# Nanobody substitutions at the interface with Skp

The target was the molecular chaperone Skp from Bacteroidota.

Target sequence: MKKRIIFAIFGILLFSGAMHAQGIGVVSRTAIYQSMPTFIKDLKMIDSLQSTFSMEIQKENLRLQDRVRTLLTAYNPKDDESMEAIKKRMSPKDTLALKVAFDEDLALEKRKKGYDTRLERLQKEKVEPVLKSIDEAIKKVAQGANLDVVYFIEDVNTSMAYFNEKKNFTSQVIAALKAK

Starting nanobody (numbered sequentially, not by an antibody scheme): EVQLQASGGGLVQAGGSLRLSCAASGRAGIVLANAWFRQAPGKEREFVTAIRWVNDRPSYTDSVKGRFTISRDNAKNTVYLEMNSLKPEDTAVYYCATLRELGPGETLINSPNTYWGQGTQVTVSS

Computed backbone of the complex, before any changes:
Amino acid sequence: MKKRIIFAIFGILLFSGAMHAQGIGVVSRTAIYQSMPTFIKDLKMIDSLQSTFSMEIQKENLRLQDRVRTLLTAYNPKDDESMEAIKKRMSPKDTLALKVAFDEDLALEKRKKGYDTRLERLQKEKVEPVLKSIDEAIKKVAQGANLDVVYFIEDVNTSMAYFNEKKNFTSQVIAALKAK
Amino acid sequence: EVQLQASGGGLVQAGGSLRLSCAASGRAGIVLANAWFRQAPGKEREFVTAIRWVNDRPSYTDSVKGRFTISRDNAKNTVYLEMNSLKPEDTAVYYCATLRELGPGETLINSPNTYWGQGTQVTVSS
Repeated sequence: MKKRIIFAIFGILLFSGAMHAQGIGVVSRTAIYQSMPTFIKDLKMIDSLQSTFSMEIQKENLRLQDRVRTLLTAYNPKDDESMEAIKKRMSPKDTLALKVAFDEDLALEKRKKGYDTRLERLQKEKVEPVLKSIDEAIKKVAQGANLDVVYFIEDVNTSMAYFNEKKNFTSQVIAALKAK
Repeated sequence: EVQLQASGGGLVQAGGSLRLSCAASGRAGIVLANAWFRQAPGKEREFVTAIRWVNDRPSYTDSVKGRFTISRDNAKNTVYLEMNSLKPEDTAVYYCATLRELGPGETLINSPNTYWGQGTQVTVSS
């Protein structure tokens, strides 16, 4: 009885003595990124290239598909007609044009893969190391301030009714990034 | 590479209806037709329906004519299969496919498909 009561009371006191209550901090992703003008420039460049590449590929794919549609529609292909059968009744000019369209399709696929590889390289070279440095800087600041959790303000602002500005560690993270 | 995502399967009673969707993302290249195939347990995959790019003309296997309707929404890059008057023999995994290029001797109806979506289960209870 007494040993169980003492153990239960001691256990309750240890748990309710949460003097090690979780430390929570926040940082602004936007402010951290804005403190890094080269990183912002690289992000904008990558986004612009991705948009330009995507628009080019989409535009060329639609033109190519329309050319093939126009060529084949003129011959009214039957549902059970093979491509060999269609080609046999096509003019030599239109058969050549169809071959050119399929050759361009292969070239367009190769170009898209080249664009994807180029974007992947830029991501690995320009973005990932900076994100890792930001993560490491946040970890350092969190450890120095005894924080257990750090949120990005931009990810939680719709569910946060109150936040103590003294728990905003954005400036400390920026300072840690500049000391590198 | 094109990515195909089939959805809309489920359990339905005989005489019921389902609408399957097949959304395409990525680059499919030159497309000759979109198609639906199905595979019942212990059976080979079989052709159900196709819709041709050149004129949106559908074709159907005999067992589904008048009950199934294929359509395509080019703006959404999506192909639909509307299935009405479902029968227990329609129970299968339904696959969507994009037919990019026909090999020698292939047709829009019996071609080996170049790209396959993930299947969606349709179960018709009696």

None of these binders was made or assayed; all structures and binding effects are predictions.

## CDR1 and the target helices

Predicted affinity following I30W decreased sharply relative to the reference (the best design so far, initially the starting nanobody). Binder I30 had nestled among target L64, V68, F102 and D105, with a backbone hydrogen bond to D105. The variant could not be placed reliably, suggesting that tryptophan was too bulky for this largely hydrophobic site.

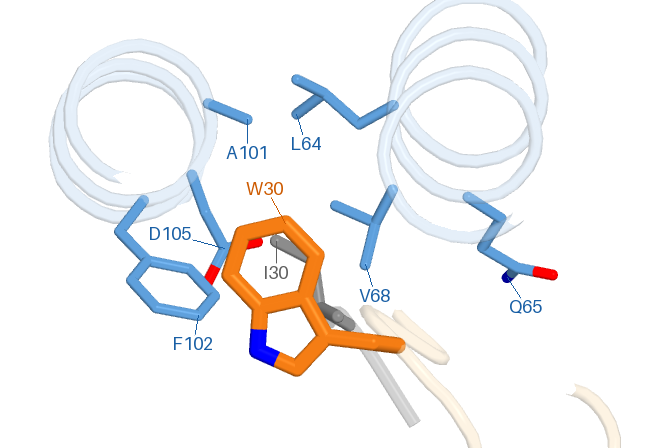
I30W beside target L64, V68, F102 and D105, with the old side chain gray, the new one orange and target residues blue. These views use one predicted model apiece and draw its polar contacts as dashes; the text goes by what most predictions agree on, which may be fewer bonds.

With I30F/N55T in place, predicted binding fell, and no dependable complex emerged. Binder N55 in CDR2 had made no lasting contact, so crowding by another aromatic ring at position 30 was the likelier cause, although the effects were not separated.

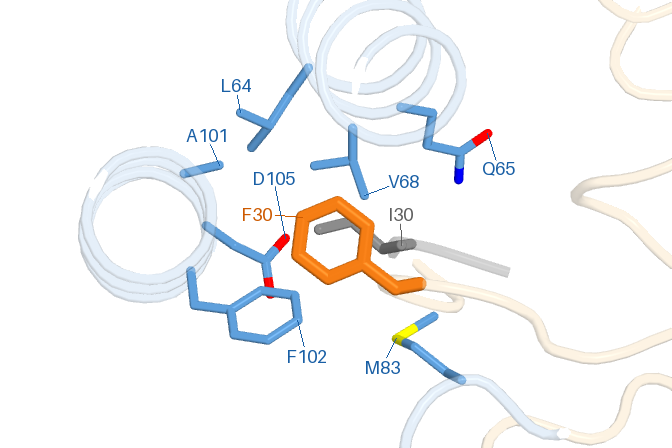
I30F near target L64, V68, F102 and D105.

Given R27W, the binder was expected to bind worse. Its arginine had lain along target I57, L108, E109 and K112, hydrogen-bonded to N61 and formed salt bridges with D105 and E109. Tryptophan lacks that charge and flexibility, but its contacts could not be assigned because the binding mode was uncertain.

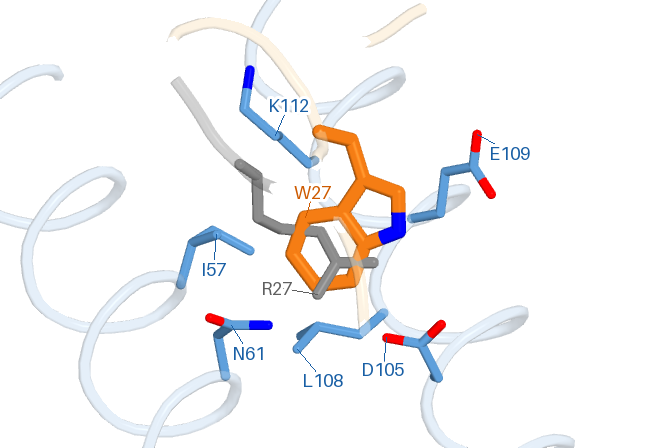
R27W among target I57, N61, D105, L108, E109 and K112.

## CDR3 and the adjoining interface

Versus the reference, R100Y was predicted to bind far worse. Binder R100 had only grazed target F102, and the variant had no well-defined position on the target. So marginal a contact did not explain the loss.

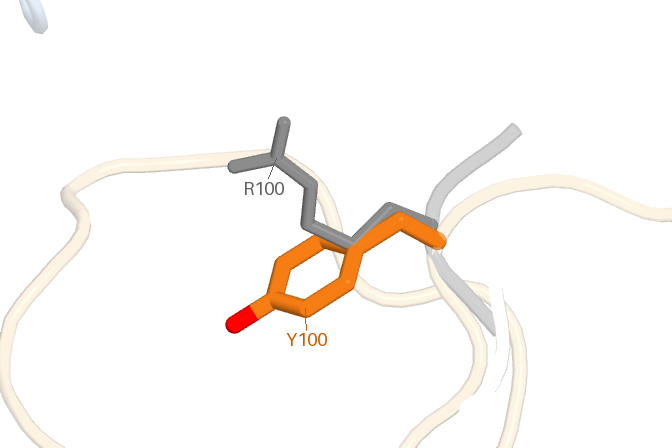
R100Y, with no target residue close enough to be drawn.

Against the target, G29D/I109F made for a much worse binder in the model, with no trustworthy pose. Binder G29 in CDR1 had brushed target N61, Q65 and D105, whereas binder I109 in CDR3 had no persistent contact. Aspartate may have been crowded or repelled near target D105, though either substitution could have contributed.

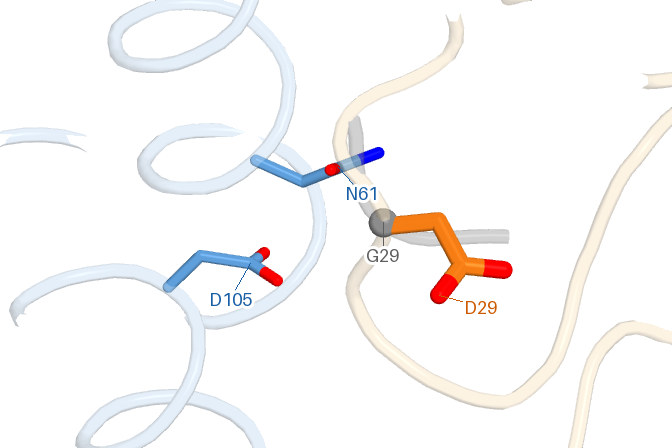
G29D beside target N61 and D105.

The G103P variant was computed to bind tighter and became the reference. Neither residue touched the target consistently, but binder L102 now met target M83, and binder R52 hydrogen-bonded to the backbone of target E81. A backbone hydrogen bond from binder E1 to target E109 was lost. Proline may have stiffened CDR3 in a favorable shape.

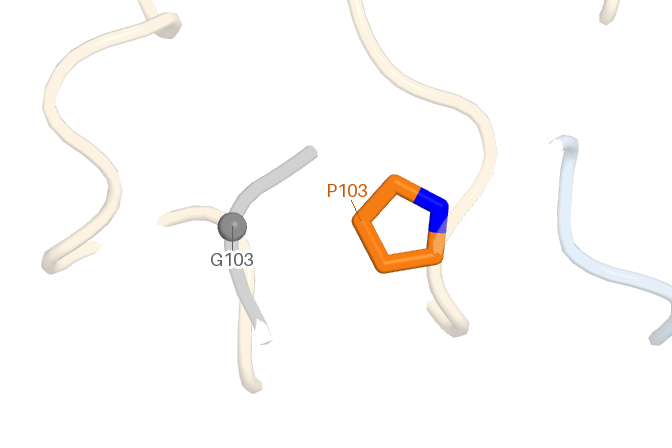
G103P, with the old binder laid onto the new pose and no target residue close enough to be drawn.

## CDR1 and CDR2 around target N61 and Q65

Predicted affinity following A28P/W53T increased, and both substitutions joined G103P in the reference. Proline reached target N61, which alanine had not, while threonine gave up tryptophan's contact with target Q65 but kept the backbone hydrogen bond to R69. Binder R27 settled against target N61, binder G29 gained a backbone hydrogen bond to it, and the bond from binder E1 returned. A better-seated CDR1 was plausible, but neither substitution could be credited alone.

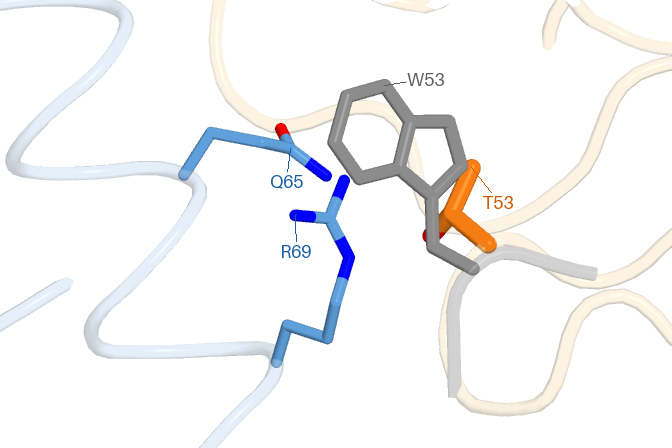
W53T beside target Q65 and R69.

With G29I in place, modelled binding fell steeply. The backbone hydrogen bond to target N61 survived, and binder R100 gained contact with target F102. However, binder R27 lost its contact with target I57 and its hydrogen bond to N61, and binder E1 let go of target E109. A side chain at position 29 apparently disturbed the neighboring loop residues.

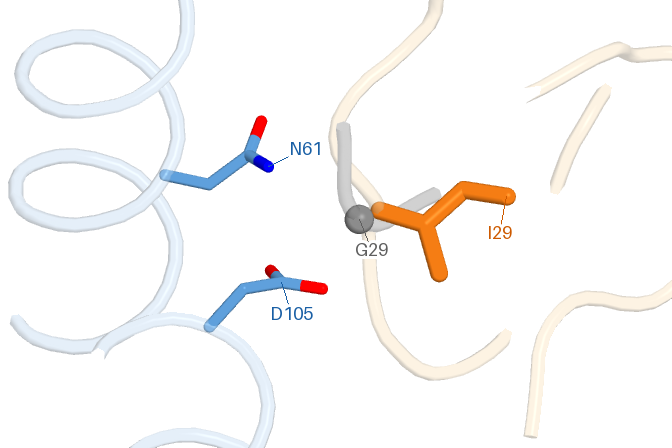
G29I beside target N61 and D105.

Given V31I/L108I, the binder was expected to bind about as well, and the reference was kept. Binder position 31 retained its backbone hydrogen bond to target Q65, and binder position 108 in CDR3 stayed clear of the target. Both substitutions exchanged similar aliphatic side chains, consistent with the neutral result.

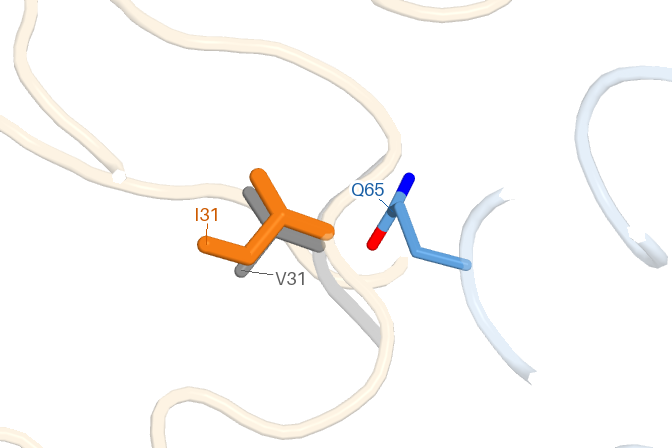
V31I beside target Q65.

Versus the reference, R27F/V54P was predicted to bind about equally well and was not adopted. Phenylalanine covered target I57, D105, L108, E109 and K112 without arginine's salt bridges or hydrogen bonds. Proline preserved valine's contacts with target L72 and P77 and its backbone hydrogen bond to T73. Smaller shifts included a new backbone hydrogen bond from binder A75 to target Q58. Charge at position 27 thus seemed dispensable in this combination, perhaps because a ring smaller than tryptophan's could supply the packing.

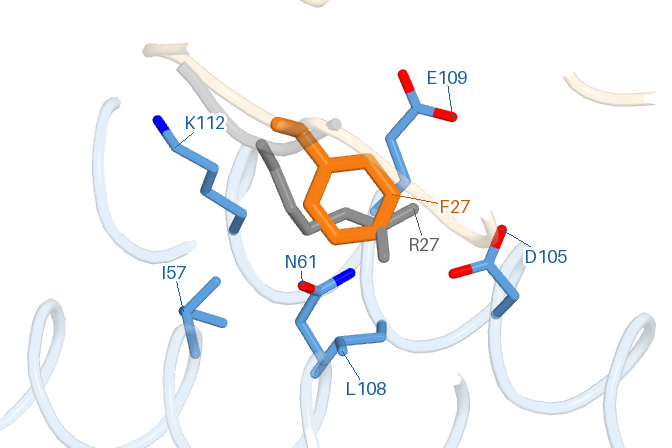
R27F among target I57, N61, D105, L108, E109 and K112.

## The target loop from P77 to S82 and its surroundings

Against the target, G29D/L102F made for a far worse predicted binder. Aspartate added a backbone hydrogen bond to target Q65 but brought negative charge close to D105, and binder R27 lost the same contacts as with G29I. In CDR3, phenylalanine reached target P77 and I86 but gave up leucine's packing and backbone hydrogen bond with M83. The resemblance to G29I implicated position 29 without clearing L102F.

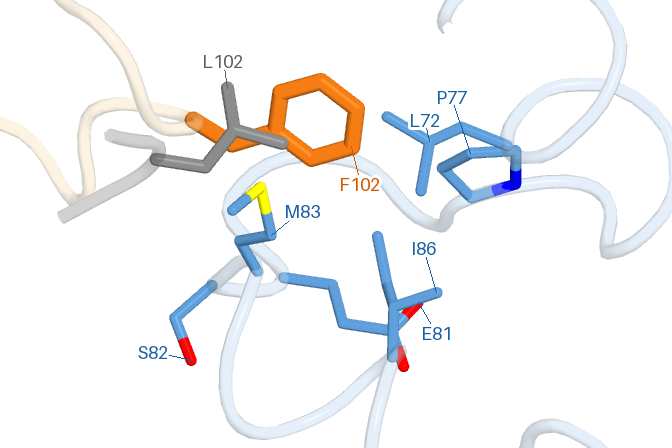
L102F near target P77, S82, M83 and I86.

The N55D/D56G variant was computed to bind tighter, and both CDR2 substitutions entered the reference. Neither new residue held the target directly. Binder R52 took over the hydrogen bond from binder N55 to the target P77 backbone and leaned against that proline, releasing target E81. Packing of binder R57 against target D79 and of binder L102 against target S82 also lapsed. The pair may have eased the CDR2 turn, since aspartate and glycine both suit tight turns.

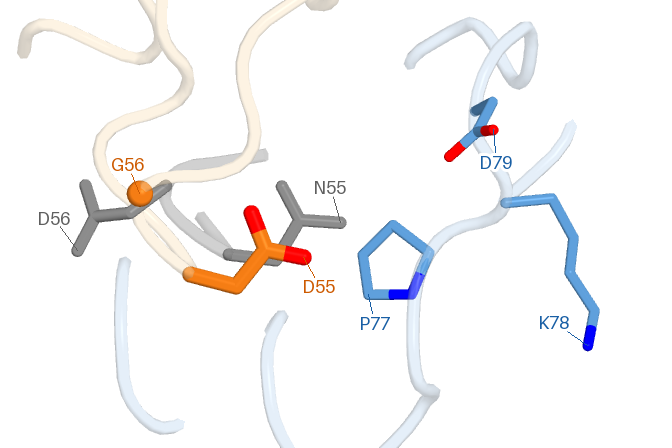
N55D/D56G near target P77, K78 and D79.

## CDR contacts along the helical face

Predicted affinity following P28N/G29N decreased greatly. Binder position 28 now only skimmed target N61, and both position 29 and binder R27 lost their hydrogen bonds to that residue. Removing proline's rigidity and glycine's conformational freedom together probably unsettled CDR1.

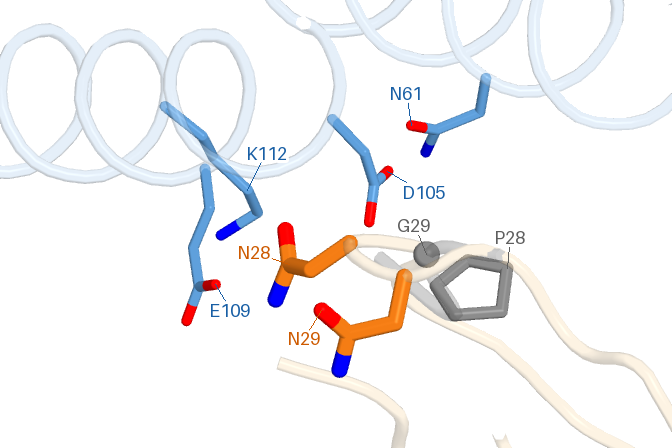
P28N/G29N near target N61, D105, E109 and K112.

With V31A/L32Q in place, predicted binding fell markedly, and the binder shifted on the target. Alanine lacked valine's backbone hydrogen bond to target Q65, while glutamine offered target M83 a more polar partner than leucine. Binder R52 also left target P77. New contacts with target Q65, D79 and F102 evidently did not compensate.

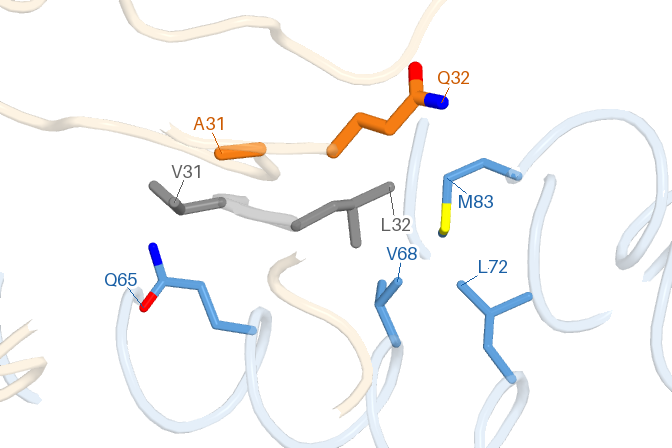
V31A/L32Q near target Q65, V68, L72 and M83.

Given T53I/R100L, the binder was expected to bind worse. In the current reference, binder T53 hydrogen-bonded to target Q65, and binder R100 formed a salt bridge with target D105. Neither aliphatic replacement could make such a bond, and both interactions disappeared, so either loss might have been responsible.

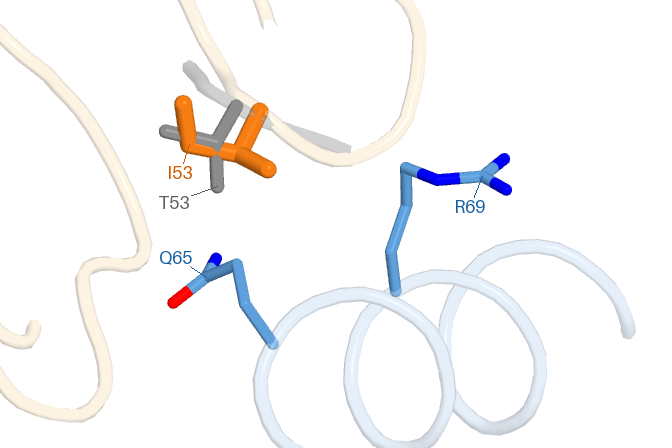
T53I beside target Q65 and R69.

Versus the reference, I30R was predicted to bind far worse, and no credible complex was obtained. Arginine put a long, charged side chain where isoleucine had fitted among target L64, V68 and F102. Like the aromatic replacements, it was probably too large.

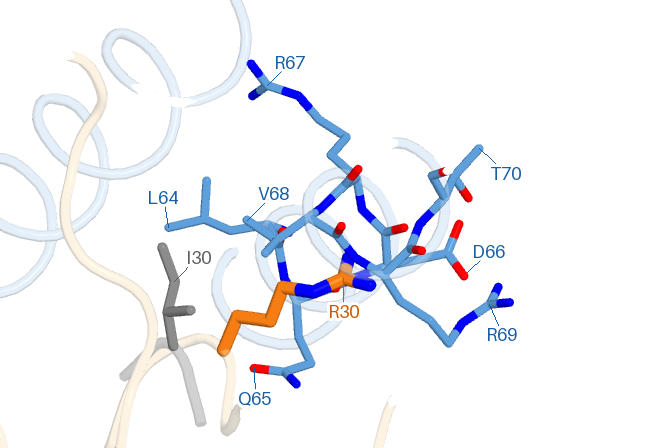
I30R laid onto the earlier design's pose, near target L64, Q65, V68 and R69.

## CDR3 and CDR2 near target D80 and L72

Against the target, P104N made for an essentially unchanged binder in the model and was not retained. Asparagine touched target D80, whereas proline had no regular partner. This added contact with the target loop apparently counted for little.

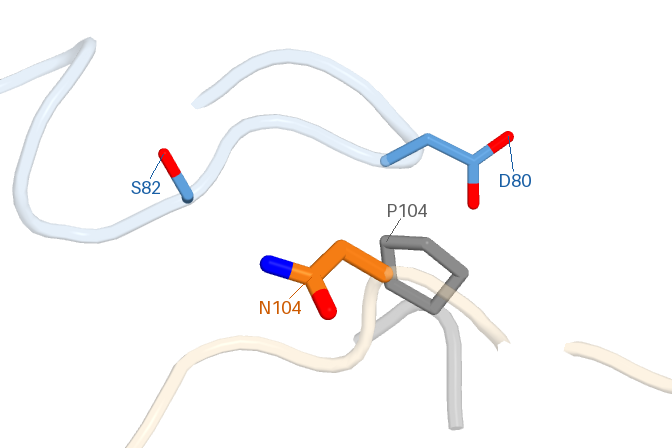
P104N near target D80 and S82.

The V31A/V54A variant was computed to bind much more weakly. Binder position 31 kept its backbone hydrogen bond to target Q65, but position 54 lost its contacts with target L72 and T73, including the backbone hydrogen bond, and touched R69 instead. Lost hydrophobic bulk was a plausible cause. Both variants containing V31A fared poorly, although it was never examined alone.

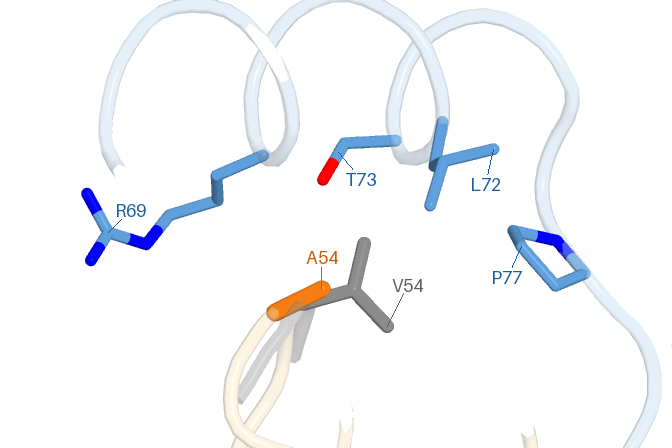
V54A near target R69, L72, T73 and P77.

## The complete interface

The best design carried A28P/W53T/N55D/D56G/G103P. It was predicted to bind far better than the starting nanobody, with moderate confidence in the modelled interface.

Final sequence: EVQLQASGGGLVQAGGSLRLSCAASGRPGIVLANAWFRQAPGKEREFVTAIRTVDGRPSYTDSVKGRFTISRDNAKNTVYLEMNSLKPEDTAVYYCATLRELPPGETLINSPNTYWGQGTQVTVSS

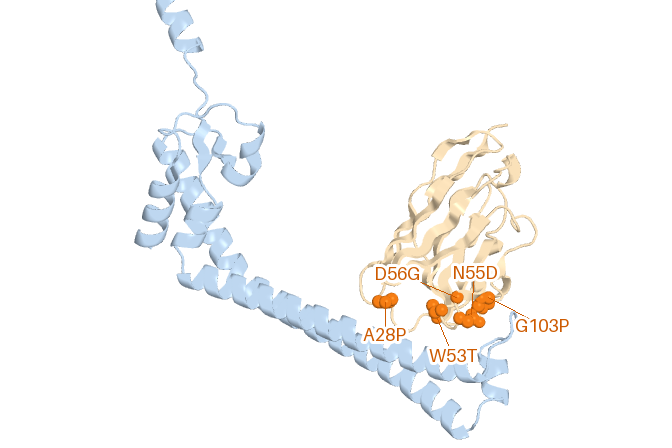
The final complex, with the target pale blue, the binder pale orange and side chains that differ from the start as orange spheres.

The predictions favored a closely fitted CDR1, with binder I30 among target L64, V68 and F102 and glycine at position 29 beside target N61. Binder position 27 suited a side chain spanning target I57 to K112: arginine, which also paired with D105 and E109, or phenylalanine when accompanied by V54P.

Evidence mostly from paired substitutions favored valine or isoleucine at binder position 31, valine or proline at 54 against target L72, and leucines at 32 and 102 against target M83. It also favored polar partners for target Q65 and D105, supplied by binder T53 and R100. Binder R52 and R57, never varied, held the target loop through its backbone and D79. The predicted gains came with proline or glycine placed in the CDRs, suggesting that loop shape mattered more than added bulk.

The predictions argued against larger residues at binder position 30, any side chain at 29, tryptophan at 27 and tyrosine at 100. Less directly, they disfavored alanine at 31 or 54 and aliphatic replacements at 53 and 100.